An arginine on one strand of the target, the Magnetospirillum protein required for attachment to host cells, lay where both chains of the starting antibody Fv met it. Beside it ran a long loop, and further arginines flanked the site.

Target sequence: MRSSHTWVCVADGARARIYRCDGPQRDLEPVLGMGVPAMGPACTGRVAGQLDRAATERRFDHLVLVGPRAVLAELESTMTAHTRTMVVGELDRDLSRASPRELTAHLCELLPH

Starting design: VH: DVQLKQSGPGLVQPSQSLSITCTVSGFSLTDYNVHWVRQSPGKGLEWLGVIYYNGSTKYNAAFISRLTISKDNSKSQVFFKMNSLQANDTGIYYCGREENAGILAYWGQGTSVTVSS VL: DIQMTQTTSSLSASLGDRVTISCRASQDIGDFLNWYQQKPDGTVKLLIYYASFLLSGVPSRFSGSGSGTDYSLTISNLEQEDIATYFCQQGDELPWTFGGGTKLEIK

The predicted pose of the binder on its target:
Amino acid sequence: MRSSHTWVCVADGARARIYRCDGPQRDLEPVLGMGVPAMGPACTGRVAGQLDRAATERRFDHLVLVGPRAVLAELESTMTAHTRTMVVGELDRDLSRASPRELTAHLCELLPH
Amino acid sequence: DVQLKQSGPGLVQPSQSLSITCTVSGFSLTDYNVHWVRQSPGKGLEWLGVIYYNGSTKYNAAFISRLTISKDNSKSQVFFKMNSLQANDTGIYYCGREENAGILAYWGQGTSVTVSS
Amino acid sequence: DIQMTQTTSSLSASLGDRVTISCRASQDIGDFLNWYQQKPDGTVKLLIYYASFLLSGVPSRFSGSGSGTDYSLTISNLEQEDIATYFCQQGDELPWTFGGGTKLEIK
């Protein structure tokens, strides 16, 4: 049985960091070979496009979005409907400087179990 | 396979310009940021600047007055130009691809630059 | 700017030894710390990213640890090919900054 893959996108409009979550321990590992942290206000469209590509390639089953409300809204309005159905959680906080360990603590509050 | 190949070595006279071309393969410059880092005697490794996927740039404040980074996406080339070189600009200059924020997984082979009178 | 300090600039060890190279940041960098190997010919390769993740293809005798301001790279069972200079780098904010490097030699 294939385990589900969860990705976490942390964005603040100026940069994004993308992680994958390893199983029930929820260890966050940076995703390599992705597109880039963007600069400036236009970065959310680029990040949304990279997430759409990864969704089409079946690289994740579930997506958690972390960032200021306006950034999350722009990401969701820009991504495809297919990708949007994979969003299982949102955290309306600017955690762009948070370490993977700090993020794990916040994700435990967000995800059941 | 991901590769970054840099143009050959440079002997540069004081106050002249340095130009290096970083030719990339195995990825598109429209998808990744490329950074420049140098290594000099006594100062070690220094970050010089970046050209982002969208063509925007950012420079180390110490170099911003004399450094220009540009690219040609269709030729898969990144161009590094630094003016007014002095002896303390002697060192090895590298281009590198950023993977996720803050990580340089692939580096060019380096371009050795000597500034001598 | 965030300053990165590697207090040991040169280190000699024997084949098979376990060596540890330390790196300290001037402020908390949130585990956004990378380790690079520079071979004598100038070739630079990433070993460890985000403090403890081993890049695919890097031998498992390399490991990274630490958090906050204090980080280390450990090489177990030292081999001849490990002759190199090792640099830490913070990737938390621009300008990215590097440690001064630790040159490892086999005696």

All structures and outcomes described here were computed from models of the interface, and none was measured. Numbering is sequential along each chain. Binder residues are marked VH or VL, and unmarked residues belong to the target.

The first candidate, VH A101W with VL E93G, was a poorer predicted binder than the starting design. VH A101, in CDR-H3, had rested against the central arginine, R17, and hydrogen-bonded to it through its backbone, while VL E93, in CDR-L3, had formed a salt bridge with R97. The new complex could not be modelled reliably, so crowding by the tryptophan and loss of the charge remained only possible causes.

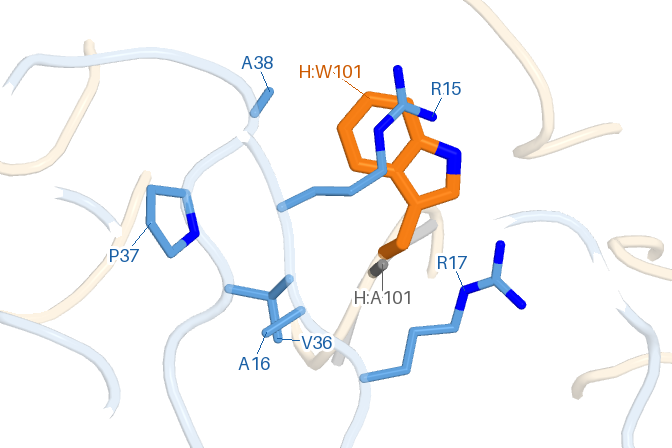
VH A101W near target R15, A16 and R17, with the old side chain gray, the new one orange and target residues blue. Throughout, dashed lines are the polar contacts of just the one model drawn; the discussion ignores those that don't recur across predictions.

Combining VH Y52V and VH N100S left predicted binding about unchanged, and the starting design remained the running best. In CDR-H2, valine lay against M39 as the tyrosine had. In CDR-H3, serine gave up the asparagine's hydrogen bonds to the I18 and V31 backbone and only grazed V31 and L32. A new contact between VH N33 and P37 may have offset some of the loss.

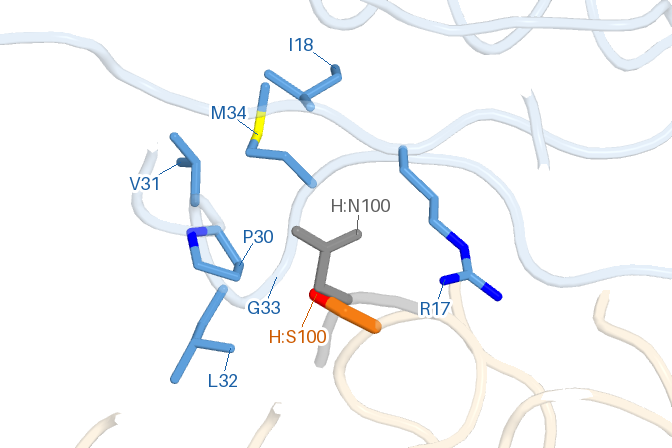
VH N100S beside target I18, V31 and L32.

VH N100F and VL F53Y together gave a poorer predicted binder. Phenylalanine removed the amide that had bonded to the target backbone, and tyrosine added a hydroxyl to a CDR-L2 ring lying on E29 and P30. The model was too uncertain to show what either new residue did.

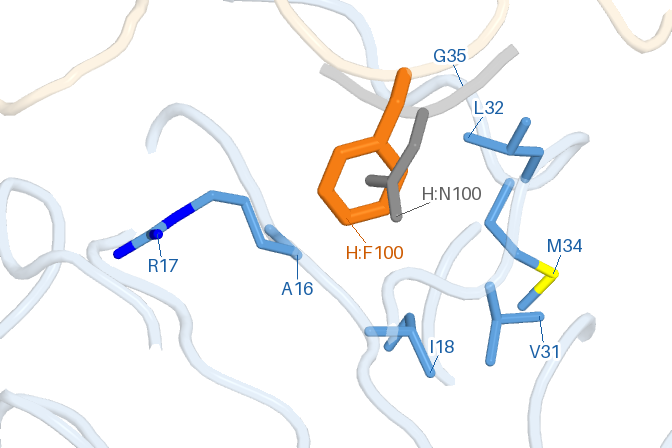
VH N100F near target I18, V31 and M34.

The pairing of VL G30D in CDR-L1 with VL L55P in CDR-L2 was also a poorer predicted binder. The original residues had only brushed S99 and L32, respectively. Replacing glycine or introducing proline can restrict a loop's shape, but no dependable complex emerged to support that explanation.

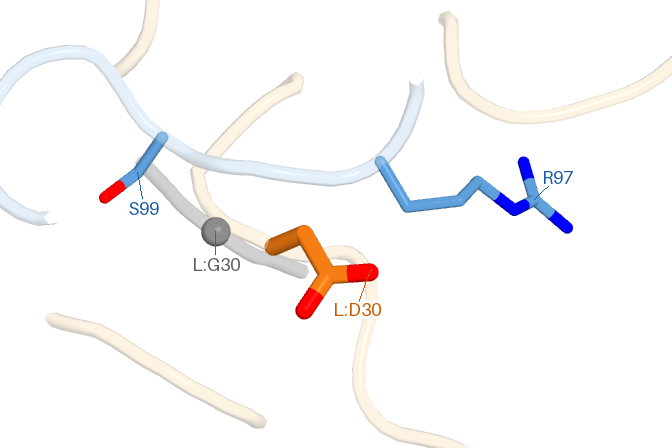
VL G30D near target R97 and S99.

With VH A101S and VL G30A, the design became a better predicted binder and the new running best. Serine retained both the backbone hydrogen bond and the packing at R17. Alanine settled against S99, which glycine had scarcely reached. These small additions plausibly tightened the fit, although their contributions were not separated.

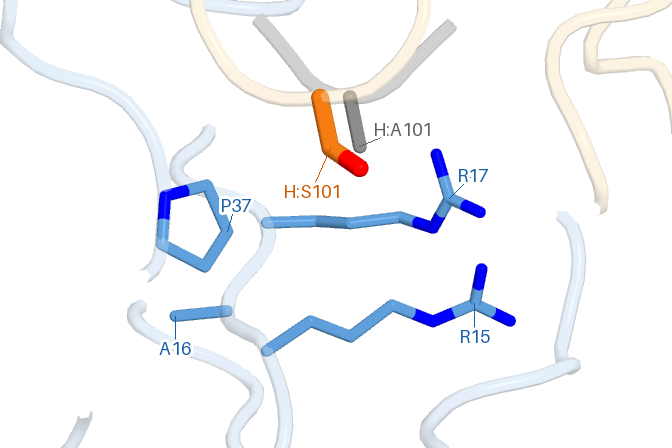
VH A101S beside target R17.

Adding VH N54D and VH E99D produced a better predicted binder, and both swaps were carried forward. VH position 54, in CDR-H2, had no stable contact before or after. In CDR-H3, the shorter aspartate kept the hydrogen bond to the G33 backbone and also packed against L32. VH N33 and VH N100 gained bonds to the backbone of V36 and M34, and VH Y52 met A38. This closer hold on the long loop apparently outweighed lost bonds to R46 and R17.

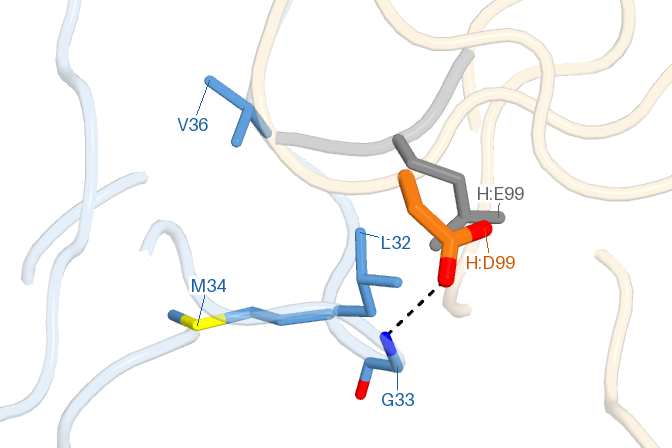
VH E99D beside target L32, G33 and M34.

A candidate carrying VH S101Y and VL F32W was a poorer predicted binder than the running best. Tyrosine reached beyond R17 to R15 and A38, and the CDR-L1 tryptophan lay on R17 as phenylalanine had. VL Y50, however, lost its hydrogen bond to R17, suggesting that the added bulk disturbed the arrangement around this arginine.

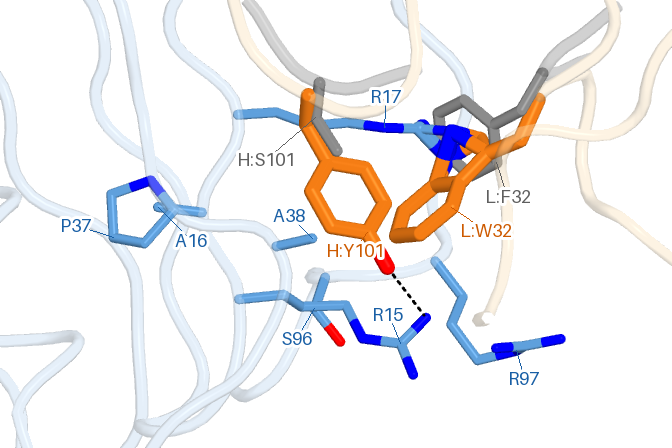
VL F32W and VH S101Y around target R15, R17 and A38.

VL Y50L with VL D92H yielded a much poorer predicted binder. In CDR-L2, leucine touched P30 and P100 but lost the tyrosine's hydrogen bond to R17 and its packing on Y19. In CDR-L3, aspartate had formed salt bridges with R15, R17 and R97, whereas histidine only packed against and hydrogen-bonded to R97. Both swaps removed a partner of R17, and a mostly neutral histidine was probably a weak substitute for an acid among arginines.

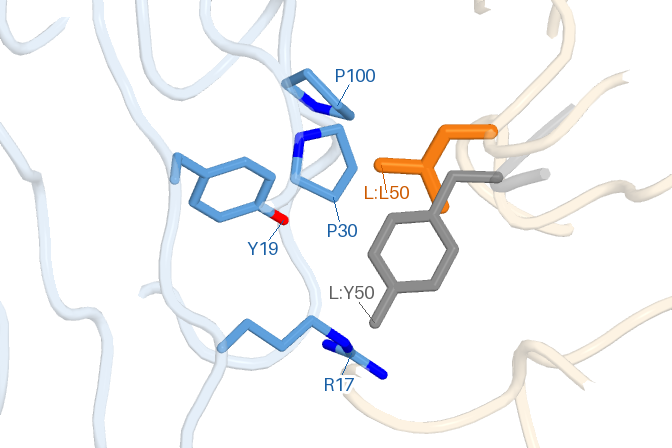
VL Y50L near target R17, Y19, P30 and P100.

The swaps VH D31S and VL G91N made a poorer predicted binder. Serine in CDR-H1 forfeited the salt bridge to R53, and asparagine in CDR-L3 merely exchanged a marginal contact with R17 for one with R15. The bonds to the M34 and V36 backbone also disappeared, so the cost may have extended beyond the missing charge.

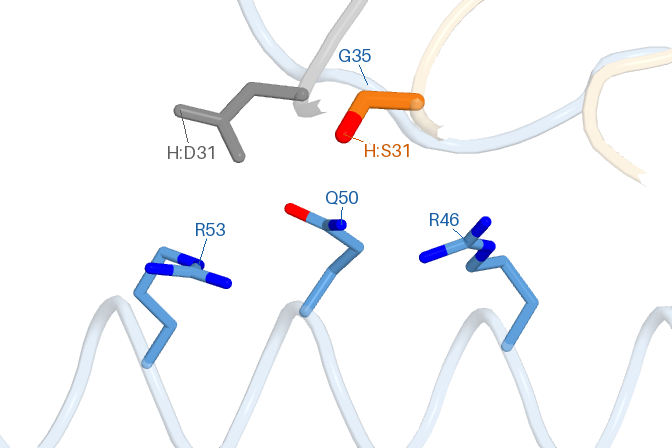
VH D31S near target R46, Q50 and R53.

A poorer predicted binder resulted from VH Y53W and VH N100D. The CDR-H2 tryptophan covered P37 and R46 just as tyrosine had. Aspartate packed against L32 but made none of the asparagine's bonds to I18, V31 and M34, and VH D99 lost its bond to G33. A carboxylate cannot donate hydrogen bonds to backbone carbonyls as an amide can, which may explain the mismatch.

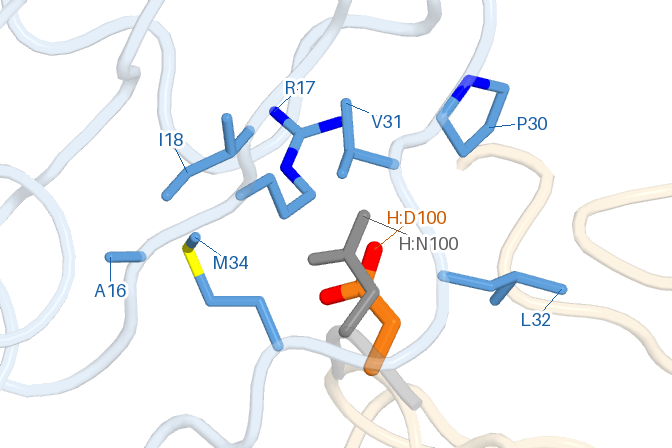
VH N100D near target I18, V31, L32 and M34.

Introducing VH R97D and VL A30Y gave a far poorer predicted binder. The arginine, at the base of CDR-H3, had been in slight contact with G33, and aspartate made no lasting contact. Tyrosine packed against target R97, but the bonds to M34 and V36 and the packing on A38 were lost. The charge reversal may have unsettled the VH loops, though the tyrosine could also have shifted the binder.

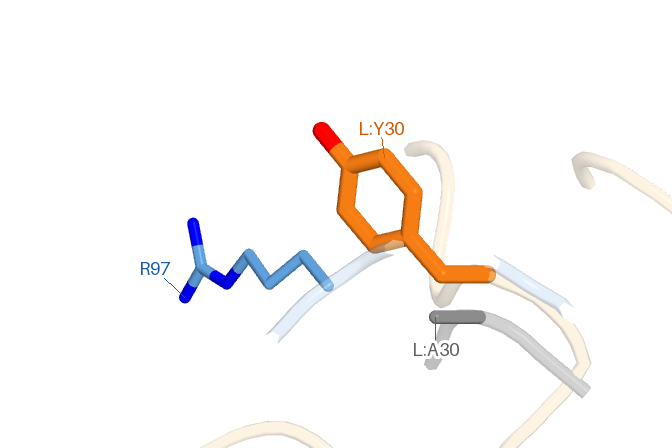
VL A30Y beside target R97.

The candidate with VH N100W and VL D28Q was a poorer predicted binder. Tryptophan spread across R17, Y19, P30 and L32 and kept a bond to the I18 backbone, but the bonds to V31 and M34 were gone. Glutamine in CDR-L1 lost the aspartate's backbone hydrogen bond to R97. Broader packing and restored bonds to R46 apparently did not compensate for a looser hold on the long loop.

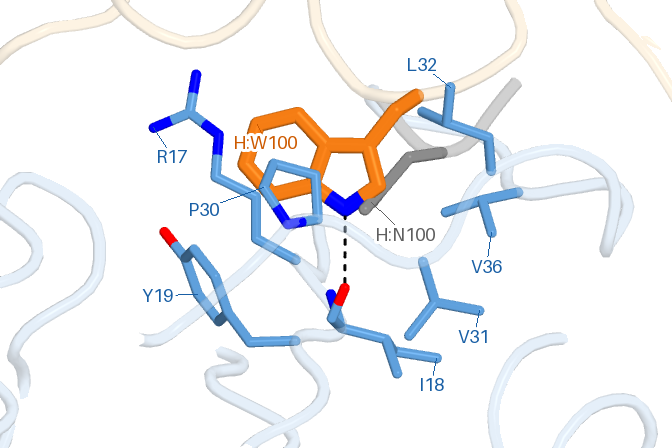
VH N100W among target R17, I18, Y19, P30 and L32.

VH Y52F and VH Y53D made a better predicted binder, which became the running best. Phenylalanine preserved the contact with A38 without the hydroxyl. Aspartate stayed against P37 and replaced ring packing on the helical R46 with a salt bridge. That charge pair was the likelier source of the gain, although neither swap was tried alone.

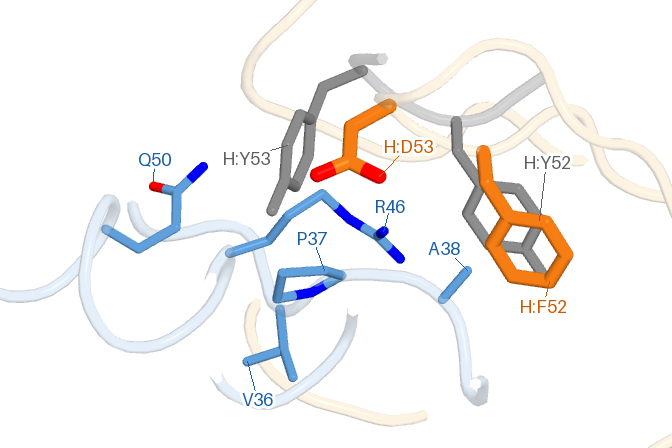
VH Y53D and VH Y52F near target P37, A38 and R46.

Together, VH D31L and VL G91N gave a poorer predicted binder. Leucine kept a backbone hydrogen bond to Q50 but could only pack against R53, where aspartate had formed a salt bridge. Asparagine gained a backbone bond to R17, while its neighbor VL D92 lost its salt bridge there. Both replacements of VH D31 came with VL G91N, so the two positions could not be judged separately.

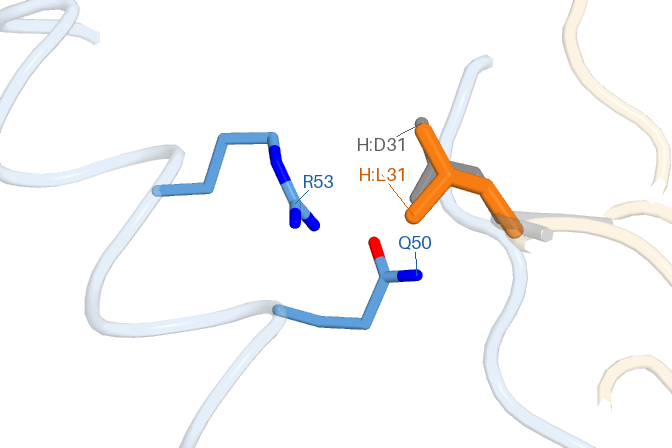
VH D31L beside target Q50 and R53.

The combination of VH Y32L and VL L55E was a poorer predicted binder as well. In CDR-H1, leucine still touched M34 and G35 but lacked the tyrosine's hydrogen bonds to the G33 and M34 backbone. Glutamate remained at the edge of L32, while VH I103 lost its packing there and framework VL Y49 lost its bond to E29. Removing a hydroxyl and placing an acid near a hydrophobic residue could both have contributed.

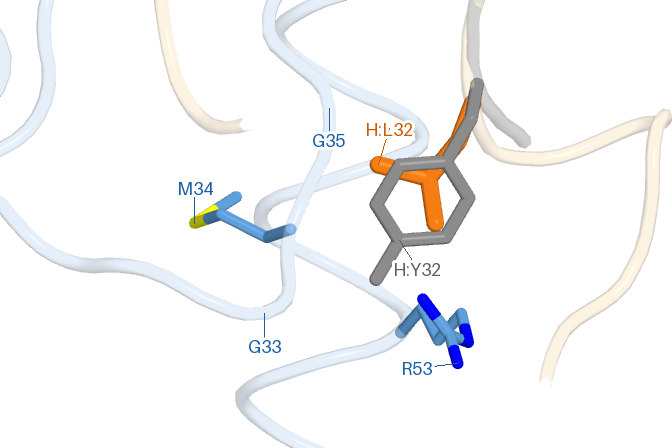
VH Y32L beside target G33, M34 and G35.

Reverting two earlier swaps, through VH D53Y and VH S101A, produced a much poorer predicted binder. Alanine made the same contacts with R17 as serine. Tyrosine packed against P37 and R46 but removed the salt bridge, and VH D54 also lost the salt bridge it had by then formed with R46. The result suggested that the adjacent aspartates engaged this arginine together.

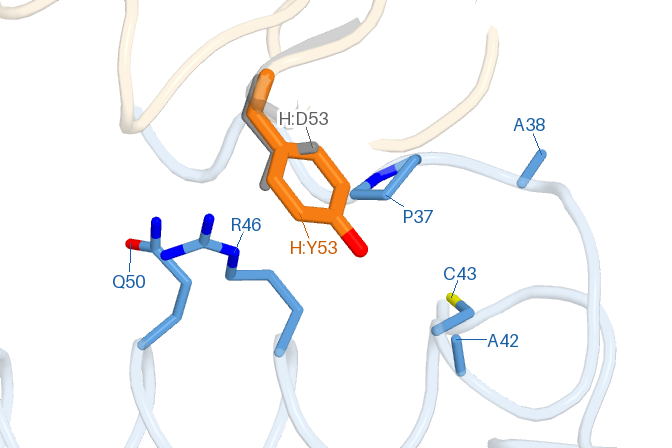
VH D53Y near target P37 and R46.

The best design overall carried VH Y52F, Y53D, N54D, E99D and A101S, together with VL G30A. It was a far better predicted binder than the starting design, and its interface was modelled with confidence.

Final design: VH: DVQLKQSGPGLVQPSQSLSITCTVSGFSLTDYNVHWVRQSPGKGLEWLGVIFDDGSTKYNAAFISRLTISKDNSKSQVFFKMNSLQANDTGIYYCGREDNSGILAYWGQGTSVTVSS VL: DIQMTQTTSSLSASLGDRVTISCRASQDIADFLNWYQQKPDGTVKLLIYYASFLLSGVPSRFSGSGSGTDYSLTISNLEQEDIATYFCQQGDELPWTFGGGTKLEIK

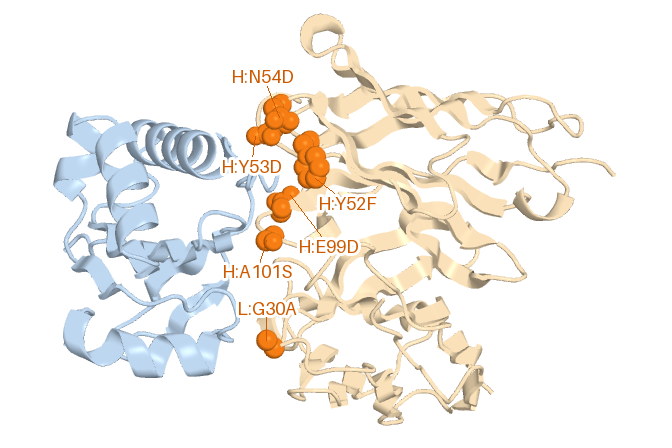
The final complex, with the target pale blue, the binder pale orange and side chains that differ from the start shown as orange spheres.

Although paired swaps left individual contributions uncertain, the predictions favored acids facing the target's arginines: VH D53 and D54 at R46, VH D31 at R53, and VL D92 among R15, R17 and R97. Around R17, they favored a small residue at VH 101, with VL F32 and the hydrogen-bonding ring of VL Y50. The exposed backbone of I18 and of the loop from V31 to V36 was best served by polar groups, supplied by VH Y32, N33, D99 and N100, although serine at VH 100 was tolerated in one pairing. Aromatic VL Y49 and F53 covered P30, VH F52 covered A38, and alanine suited VL 30. The predictions argued against removing the arginine-facing acids, adding bulky rings at VH 100 or 101, placing an acid at VH 97 or 100, and trading hydrogen-bonding tyrosines at VH 32 or VL 50 for leucine.